The target is an acyl-CoA synthetase from Vibrio tapetis.

Target sequence: MKKLLIIAATALISSTAFASTNNLNGSTDIATDGYQTKDQAYSAGYSQVESVNKMNSQEQALKLGLVNTEIVYNSVGVDEMEVKVEEYSPERGIIAYRAIVNIDYHYSERDNG

Starting nanobody: QVQLQESGGGLVQAGGSLRLSCAASGTIFSLDIMGWYRQAPGKERELVAGILSDGRAGYADSVKGRFTISRDNAKNTVYLQMNSLKPEDTAVYYCAVIGPGGSVTRSDYHYWGQGTQVTVSS

The predicted pose of the binder on its target:
Amino acid sequence: MKKLLIIAATALISSTAFASTNNLNGSTDIATDGYQTKDQAYSAGYSQVESVNKMNSQEQALKLGLVNTEIVYNSVGVDEMEVKVEEYSPERGIIAYRAIVNIDYHYSERDNG
Amino acid sequence: QVQLQESGGGLVQAGGSLRLSCAASGTIFSLDIMGWYRQAPGKERELVAGILSDGRAGYADSVKGRFTISRDNAKNTVYLQMNSLKPEDTAVYYCAVIGPGGSVTRSDYHYWGQGTQVTVSS
């Protein structure tokens, strides 16, 4: 009887997968604190707009919560911002106003996959 | 008003480690984004790492895998653990609060510390 010895050759493939990127869009809302007047709420909303416009792509990524390791931070950009003011009641008998800043943005992710 | 005080800088040999601390006083910052910036001579200030209130963290590509940002909200303190330091990491490091919400009553957009020098010798 011949014993057949099967030697499994382990081939290590040293080639790495080629990196690629995916282009993505997103939208988010940022709510300001509450104020006694609509004018104060609009001012707070436009302060957020001015703040985002002064940010570089890496700072915008943080502001938008784009913090995973696959984000291409240089790719982050803001496409549009819109300020709306809404009335709300934080407690019975009290009326307040806050701004809602809607931000449309784009970014890329690395696909190592 | 927020005041930030950095500590932990110094001189270290390449390959070494330092841990920076930033103590914040004043306004509660549980909703604020905290960051570390650095500025080398003749260069613009750059964001090195940032941390959200929920603990998610982002890093500049030049420091990924070597630096770790963390925060202790109970102590109002943010840390930067810097490992495998290179001469290129030599800079003044600044702690910052980034985008302090939407409050119209805060006049400053960012709050900055005075900075702490990190020097990495070859």

Every structure here is predicted, and every outcome is computed from those structures rather than measured.

The first step is Y59→I + G101→S (numbering runs sequentially along each chain). The binder's Y59, in CDR2, only grazes target Y73, and G101 in CDR3 has no steady contact. The ranking hardly moves, so the starting design remains the baseline. I59 still grazes Y73 and S101 finds no partner, suggesting that neither swap matters much here.

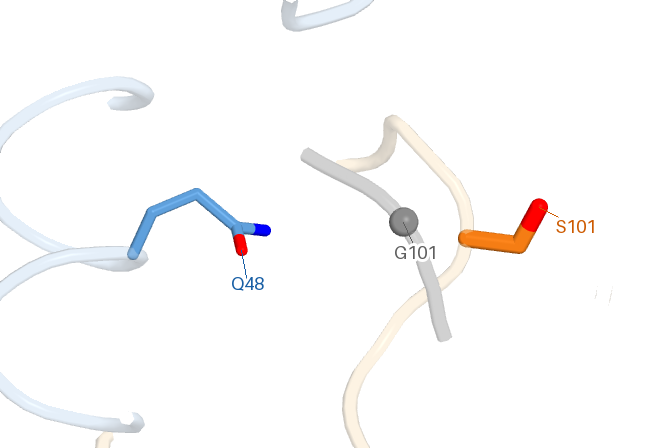
G101→S near target Q48, with the old residue gray, the new one orange and the target blue. The close-ups each come from a single predicted structure, whose polar contacts are dashed; the text goes by what most predictions agree on, which may be fewer bonds.

Next comes L52→F + Y109→F. L52 in CDR2 rests against target L62 and V67, and Y109 in CDR3 against target M55. The pair ranks far worse, with no reliable placement on the target. The ring may be too bulky at 52, or the tyrosine hydroxyl may matter at 109.

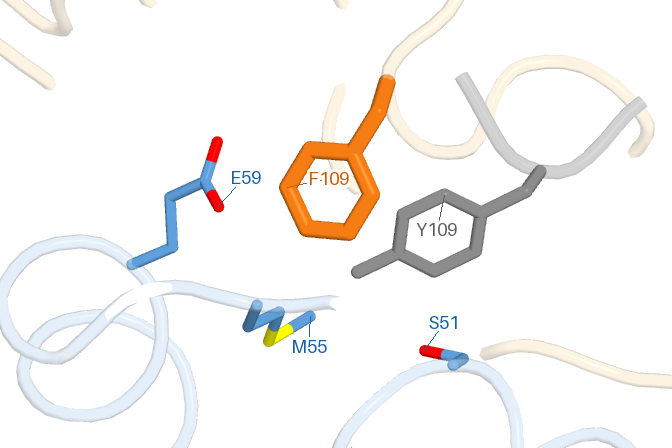
Y109→F overlaid on the baseline pose, with target S51, M55 and E59.

Y59→M revisits the CDR2 tyrosine that brushes target Y73. It ranks better and becomes the baseline. M59 touches Y73 just as lightly, but the pose shifts: binder V104 gains target S43, while binder L47 leaves target L62 and binder R56 loses target G65 and V67. These contacts don't readily explain the gain.

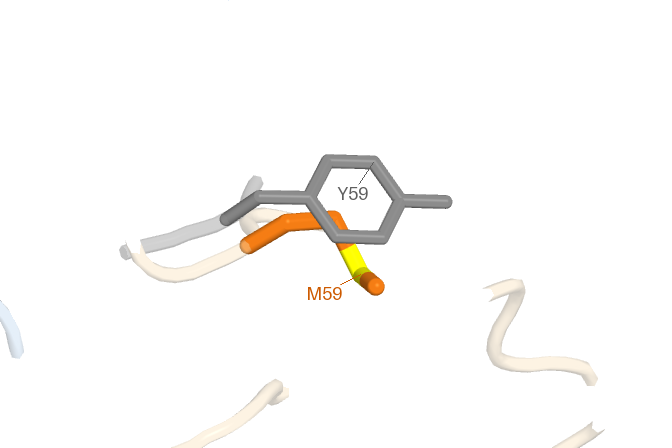
Y59→M, with no target residue close enough to draw.

G99→K + D108→E alters CDR3, where the G99 backbone hydrogen-bonds to target S51 and D108 has no stable partner. The result ranks far worse and cannot be docked confidently. A long lysine may not fit where glycine lets the backbone approach the target helix.

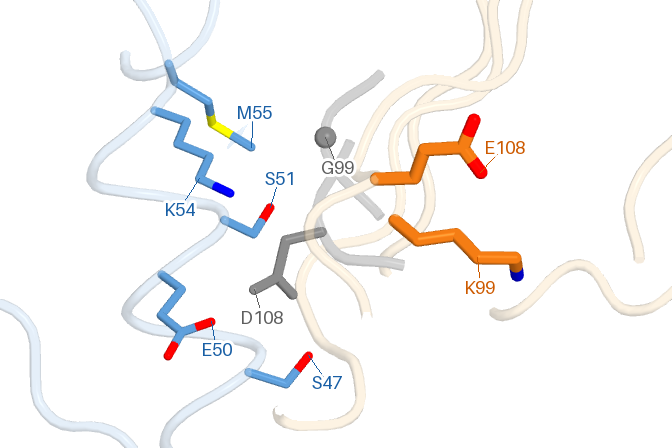
G99→K + D108→E on the baseline pose, with target S47, E50, S51, K54 and M55.

In S103→D + D108→E, the CDR3 serine being replaced skims target Y35 and S47, while D108 is unengaged. This ranks about level with the baseline and is not kept. Neither new residue holds a contact, and binder V104 loses target S43. E108 looks tolerable, which points to K99 as the likely problem in the previous step.

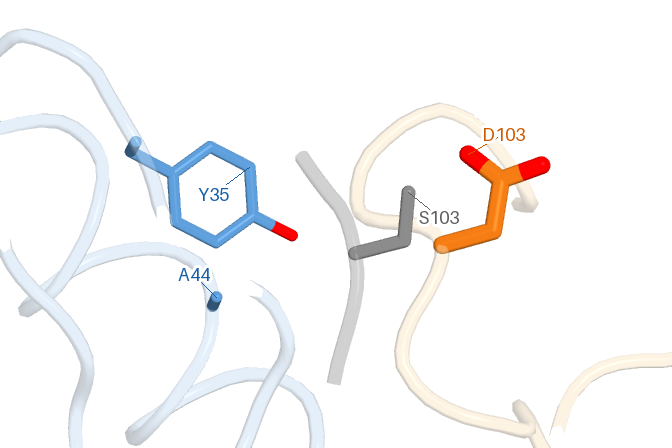
S103→D beside target Y35 and A44.

S103→P + H110→K changes that same serine and the CDR3 histidine that hydrogen-bonds to target E59. It ranks worse. K110 forms a salt bridge with E59 and P103 a backbone hydrogen bond with target A31, but the pose moves, and binder G102 and V104 both lose target Y35. The new bonds apparently don't repay the disruption.

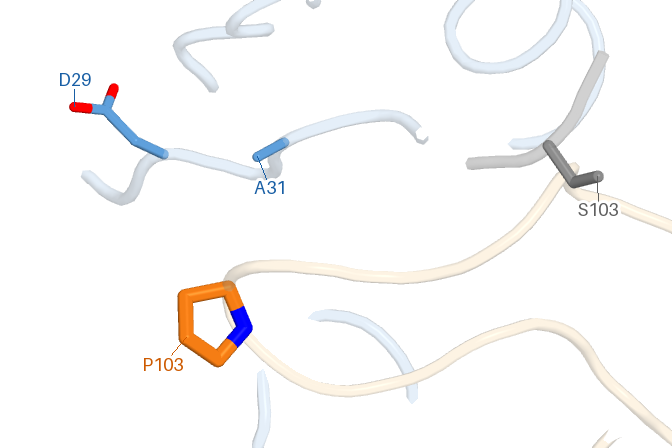
S103→P near target D29 and A31, with the old binder laid onto the new pose.

G50→R + G102→F replaces two glycines: G50 in CDR2 lightly touches target L62, and the G102 backbone in CDR3 hydrogen-bonds to target Y35. The variant ranks far worse, without a dependable pose. Either large side chain could be crowding a close approach.

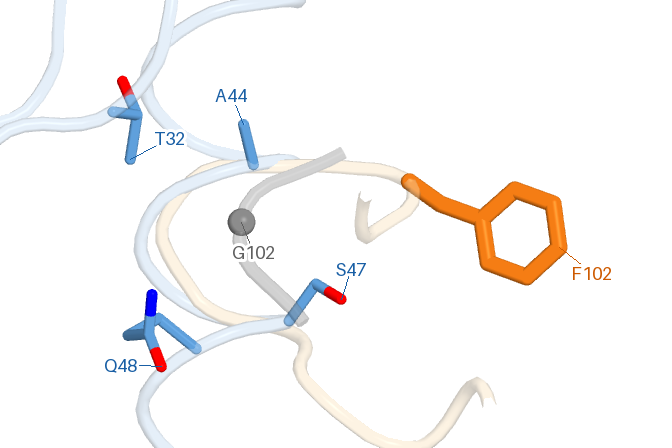
G102→F on the baseline pose, among target T32, A44, S47 and Q48.

L52→S + G58→A sits in CDR2, where both old residues graze target L62, and G58 also target V67. This pair ranks far worse, and no convincing complex emerges. Serine may remove useful hydrophobic cover, or alanine may restrict the backbone; such faint contacts don't settle it.

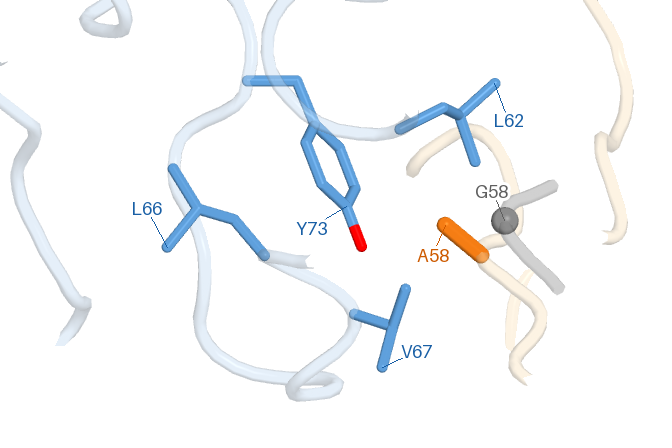
G58→A with target L62, L66, V67 and Y73.

L31→I swaps a CDR1 leucine lying against target I30 for its isomer. The design ranks worse. I31 holds no contact and binder V104 loses target Y35, though binder K64 gains a hydrogen bond to the target T69 backbone. Branching nearer the backbone may put I30 out of reach.

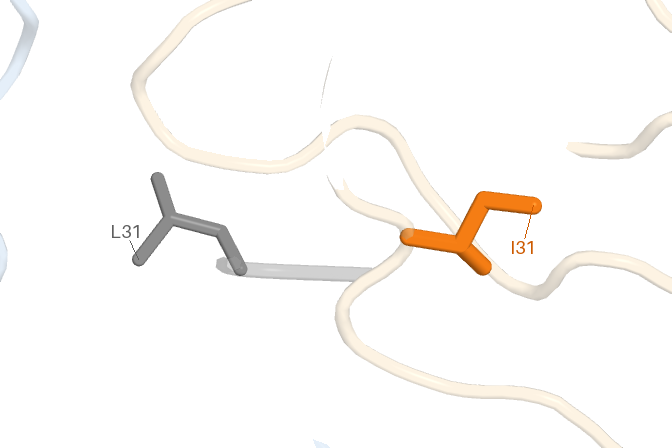
L31→I with the old binder on the new pose and no target residue near enough to draw.

G102→L changes only the glycine whose backbone bonds to target Y35. It ranks worse. In a shifted pose, L102 meets target I30 instead, and binder V104 loses target Y35, S43 and A44. The leucine seems to draw the loop away from a better seat.

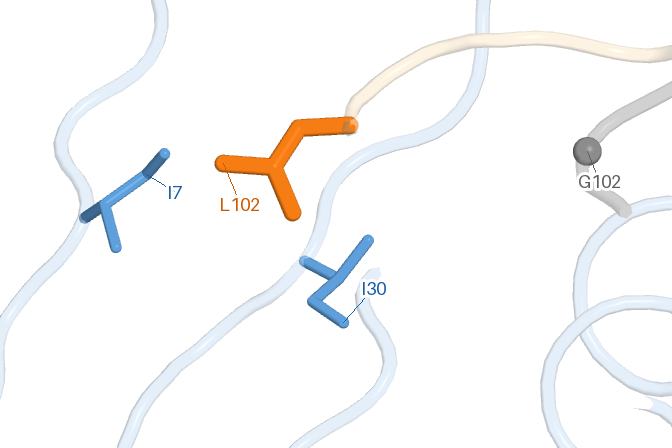
G102→L near target I7 and I30, with the old binder on the new pose.

For G101→L + Y109→E, the glycine starts out just reaching target Q48, and the tyrosine leans on target K54. Together they rank far worse. The binder repositions, L101 meets target K63, E109 has no partner, and binder H110 loses its bond to target E59. An opposite charge near K54 may be a poor substitute for aromatic packing, though the leucine could also be responsible.

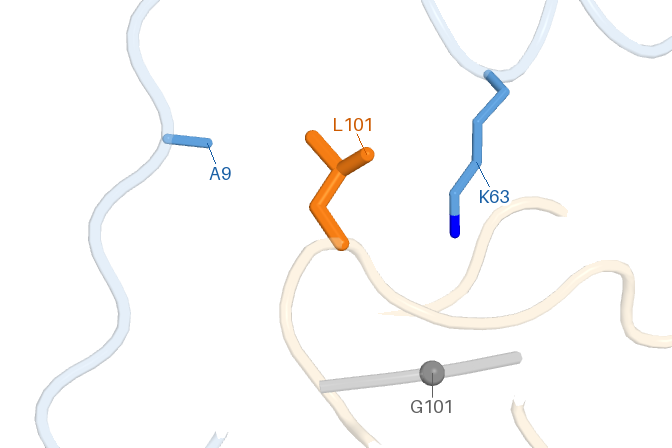
G101→L near target A9 and K63, with the old binder on the new pose.

G50→H + G99→S replaces the glycine beside target L62 and the one bonded to target S51. The ranking is far worse, and the prediction finds no trustworthy pose. As with the earlier substitutions at these sites, lack of room is plausible, but neither position is tested alone.

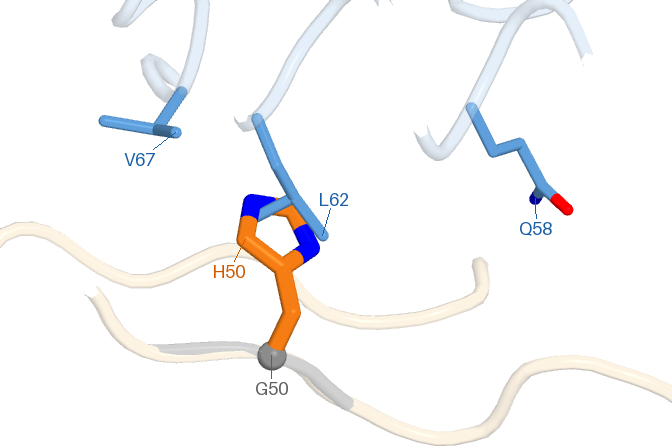
G50→H on the baseline pose, with target Q58, L62 and V67.

S103→F puts a ring where serine skims target Y35 and S47. On its own, it ranks far worse. F103 finds no lasting contact, the pose shifts, and binder G102 and V104 let go of Y35. The rigid ring probably fits this spot badly.

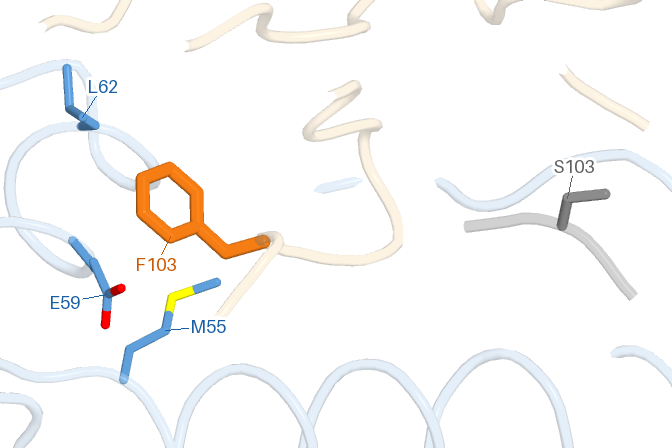
S103→F near target M55, E59 and L62, with the old binder on the new pose.

G58→Y + S103→L changes the same serine along with the CDR2 glycine that brushes target L62 and V67. This ranks better and is carried forward. Binder Y58 lies against target Q58 and Y73, while L103 packs with target Y35 and A44 and makes a backbone hydrogen bond to Y35, which binder G102 and V104 release. Binder L52 also gains target G65 and V67, and binder R56 recovers its bond to the G65 backbone. Both new side chains plausibly fill unused space, so the credit can't be divided.

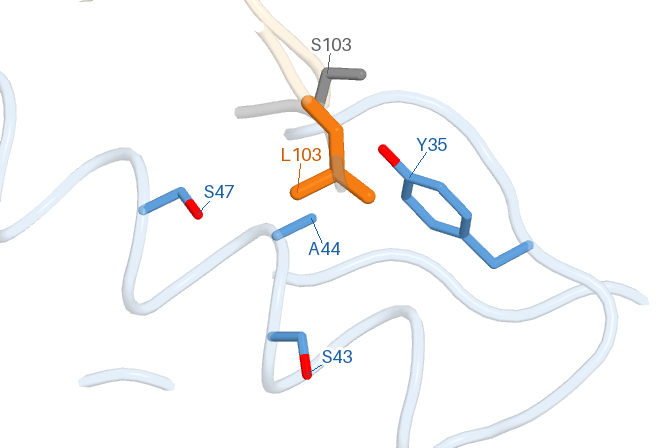
S103→L among target Y35, S43, A44 and S47.

G101→A + G102→N follows. Both glycines now sit loosely by target D33 and Q48, with G102 also near target T32 and Y35. The pair ranks better, giving a new baseline. The A101 backbone hydrogen-bonds to Q48 and N102 rests on D33, although binder L103 stops packing against Y35. Modest side chains may steady this flexible loop without displacing it.

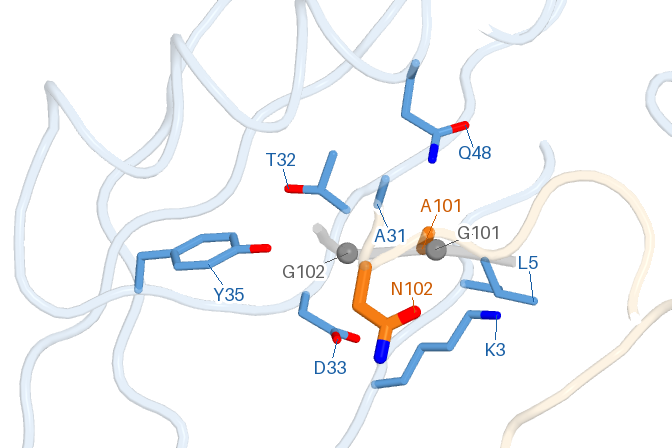
G101→A + G102→N with nearby target residues including T32, D33, Y35 and Q48.

S30→Y + I33→M is in CDR1, where S30 grazes target K3 and L5, and I33 sits against target L62 and K63. It ranks far worse. Y30 only brushes target D33, and M33 adds target M55, but binder L52 loses target V67, and binder R56 and G99 lose their hydrogen bonds to target G65 and K63, respectively. Either larger residue may be nudging neighboring loops out of place.

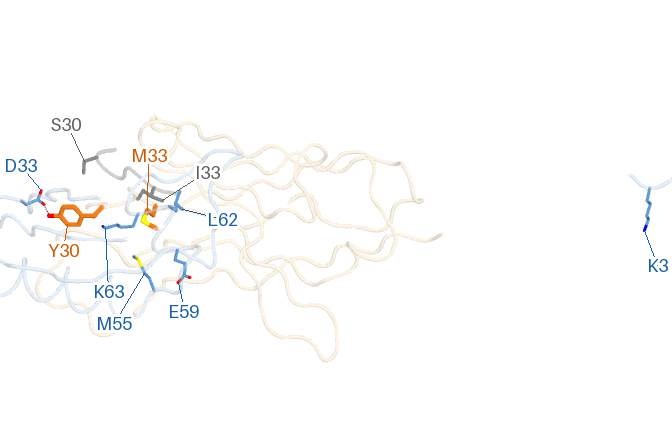
S30→Y + I33→M with target K3, D33, M55, E59, L62 and K63.

S30→R + L31→M pairs that lightly engaged serine with L31, which by now has no steady contact. The variant ranks far worse. Neither new residue engages the target, yet the pose changes, and binder G99, P100 and A101 lose their backbone bonds to target K63 and Q48. The effect looks indirect, perhaps through CDR1 supporting CDR3.

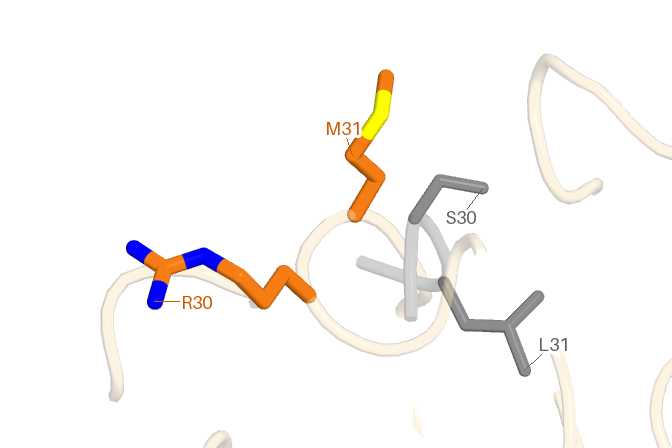
S30→R + L31→M with the old binder on the new pose and no target residue near enough to draw.

The best design overall carries G58→Y + Y59→M + G101→A + G102→N + S103→L. It ranks far better than the start, and its interface is predicted with confidence.

Final sequence: QVQLQESGGGLVQAGGSLRLSCAASGTIFSLDIMGWYRQAPGKERELVAGILSDGRAYMADSVKGRFTISRDNAKNTVYLQMNSLKPEDTAVYYCAVIGPANLVTRSDYHYWGQGTQVTVSS

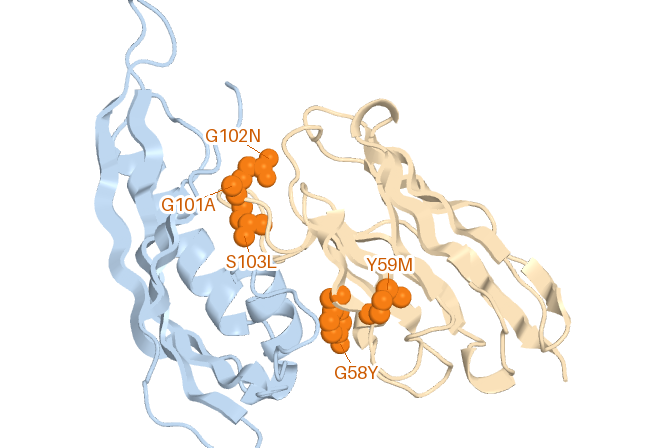
The final complex, with the target pale blue, the binder pale orange and the changed side chains as orange spheres.

The predictions favor a binder that covers target L62 and its neighbors with aliphatic side chains, here I33 and L52, while binder R56 bonds to the target G65 backbone. Target E59 takes hydrogen bonds from binder Y37 and H110. Tyrosines supply further packing: binder Y58 against target Q58 and Y73, and binder Y109 against target S51 and K54. Methionine is favored at binder position 59, for no clear contact reason.

In CDR3, the favored arrangement lets the backbone of G99, P100 and A101 reach target K63 and Q48. It has a modest polar residue at 102 against target D33, leucine at 103, and V104 on target Y35. The models argue against leucine at binder position 102 and phenylalanine at 103. Less certainly, since the changes come in pairs, they also discourage replacing binder G50, L52, G99 or Y109, or enlarging residues 30 and 33. An added contact tends not to pay when CDR3 loses its hold in exchange.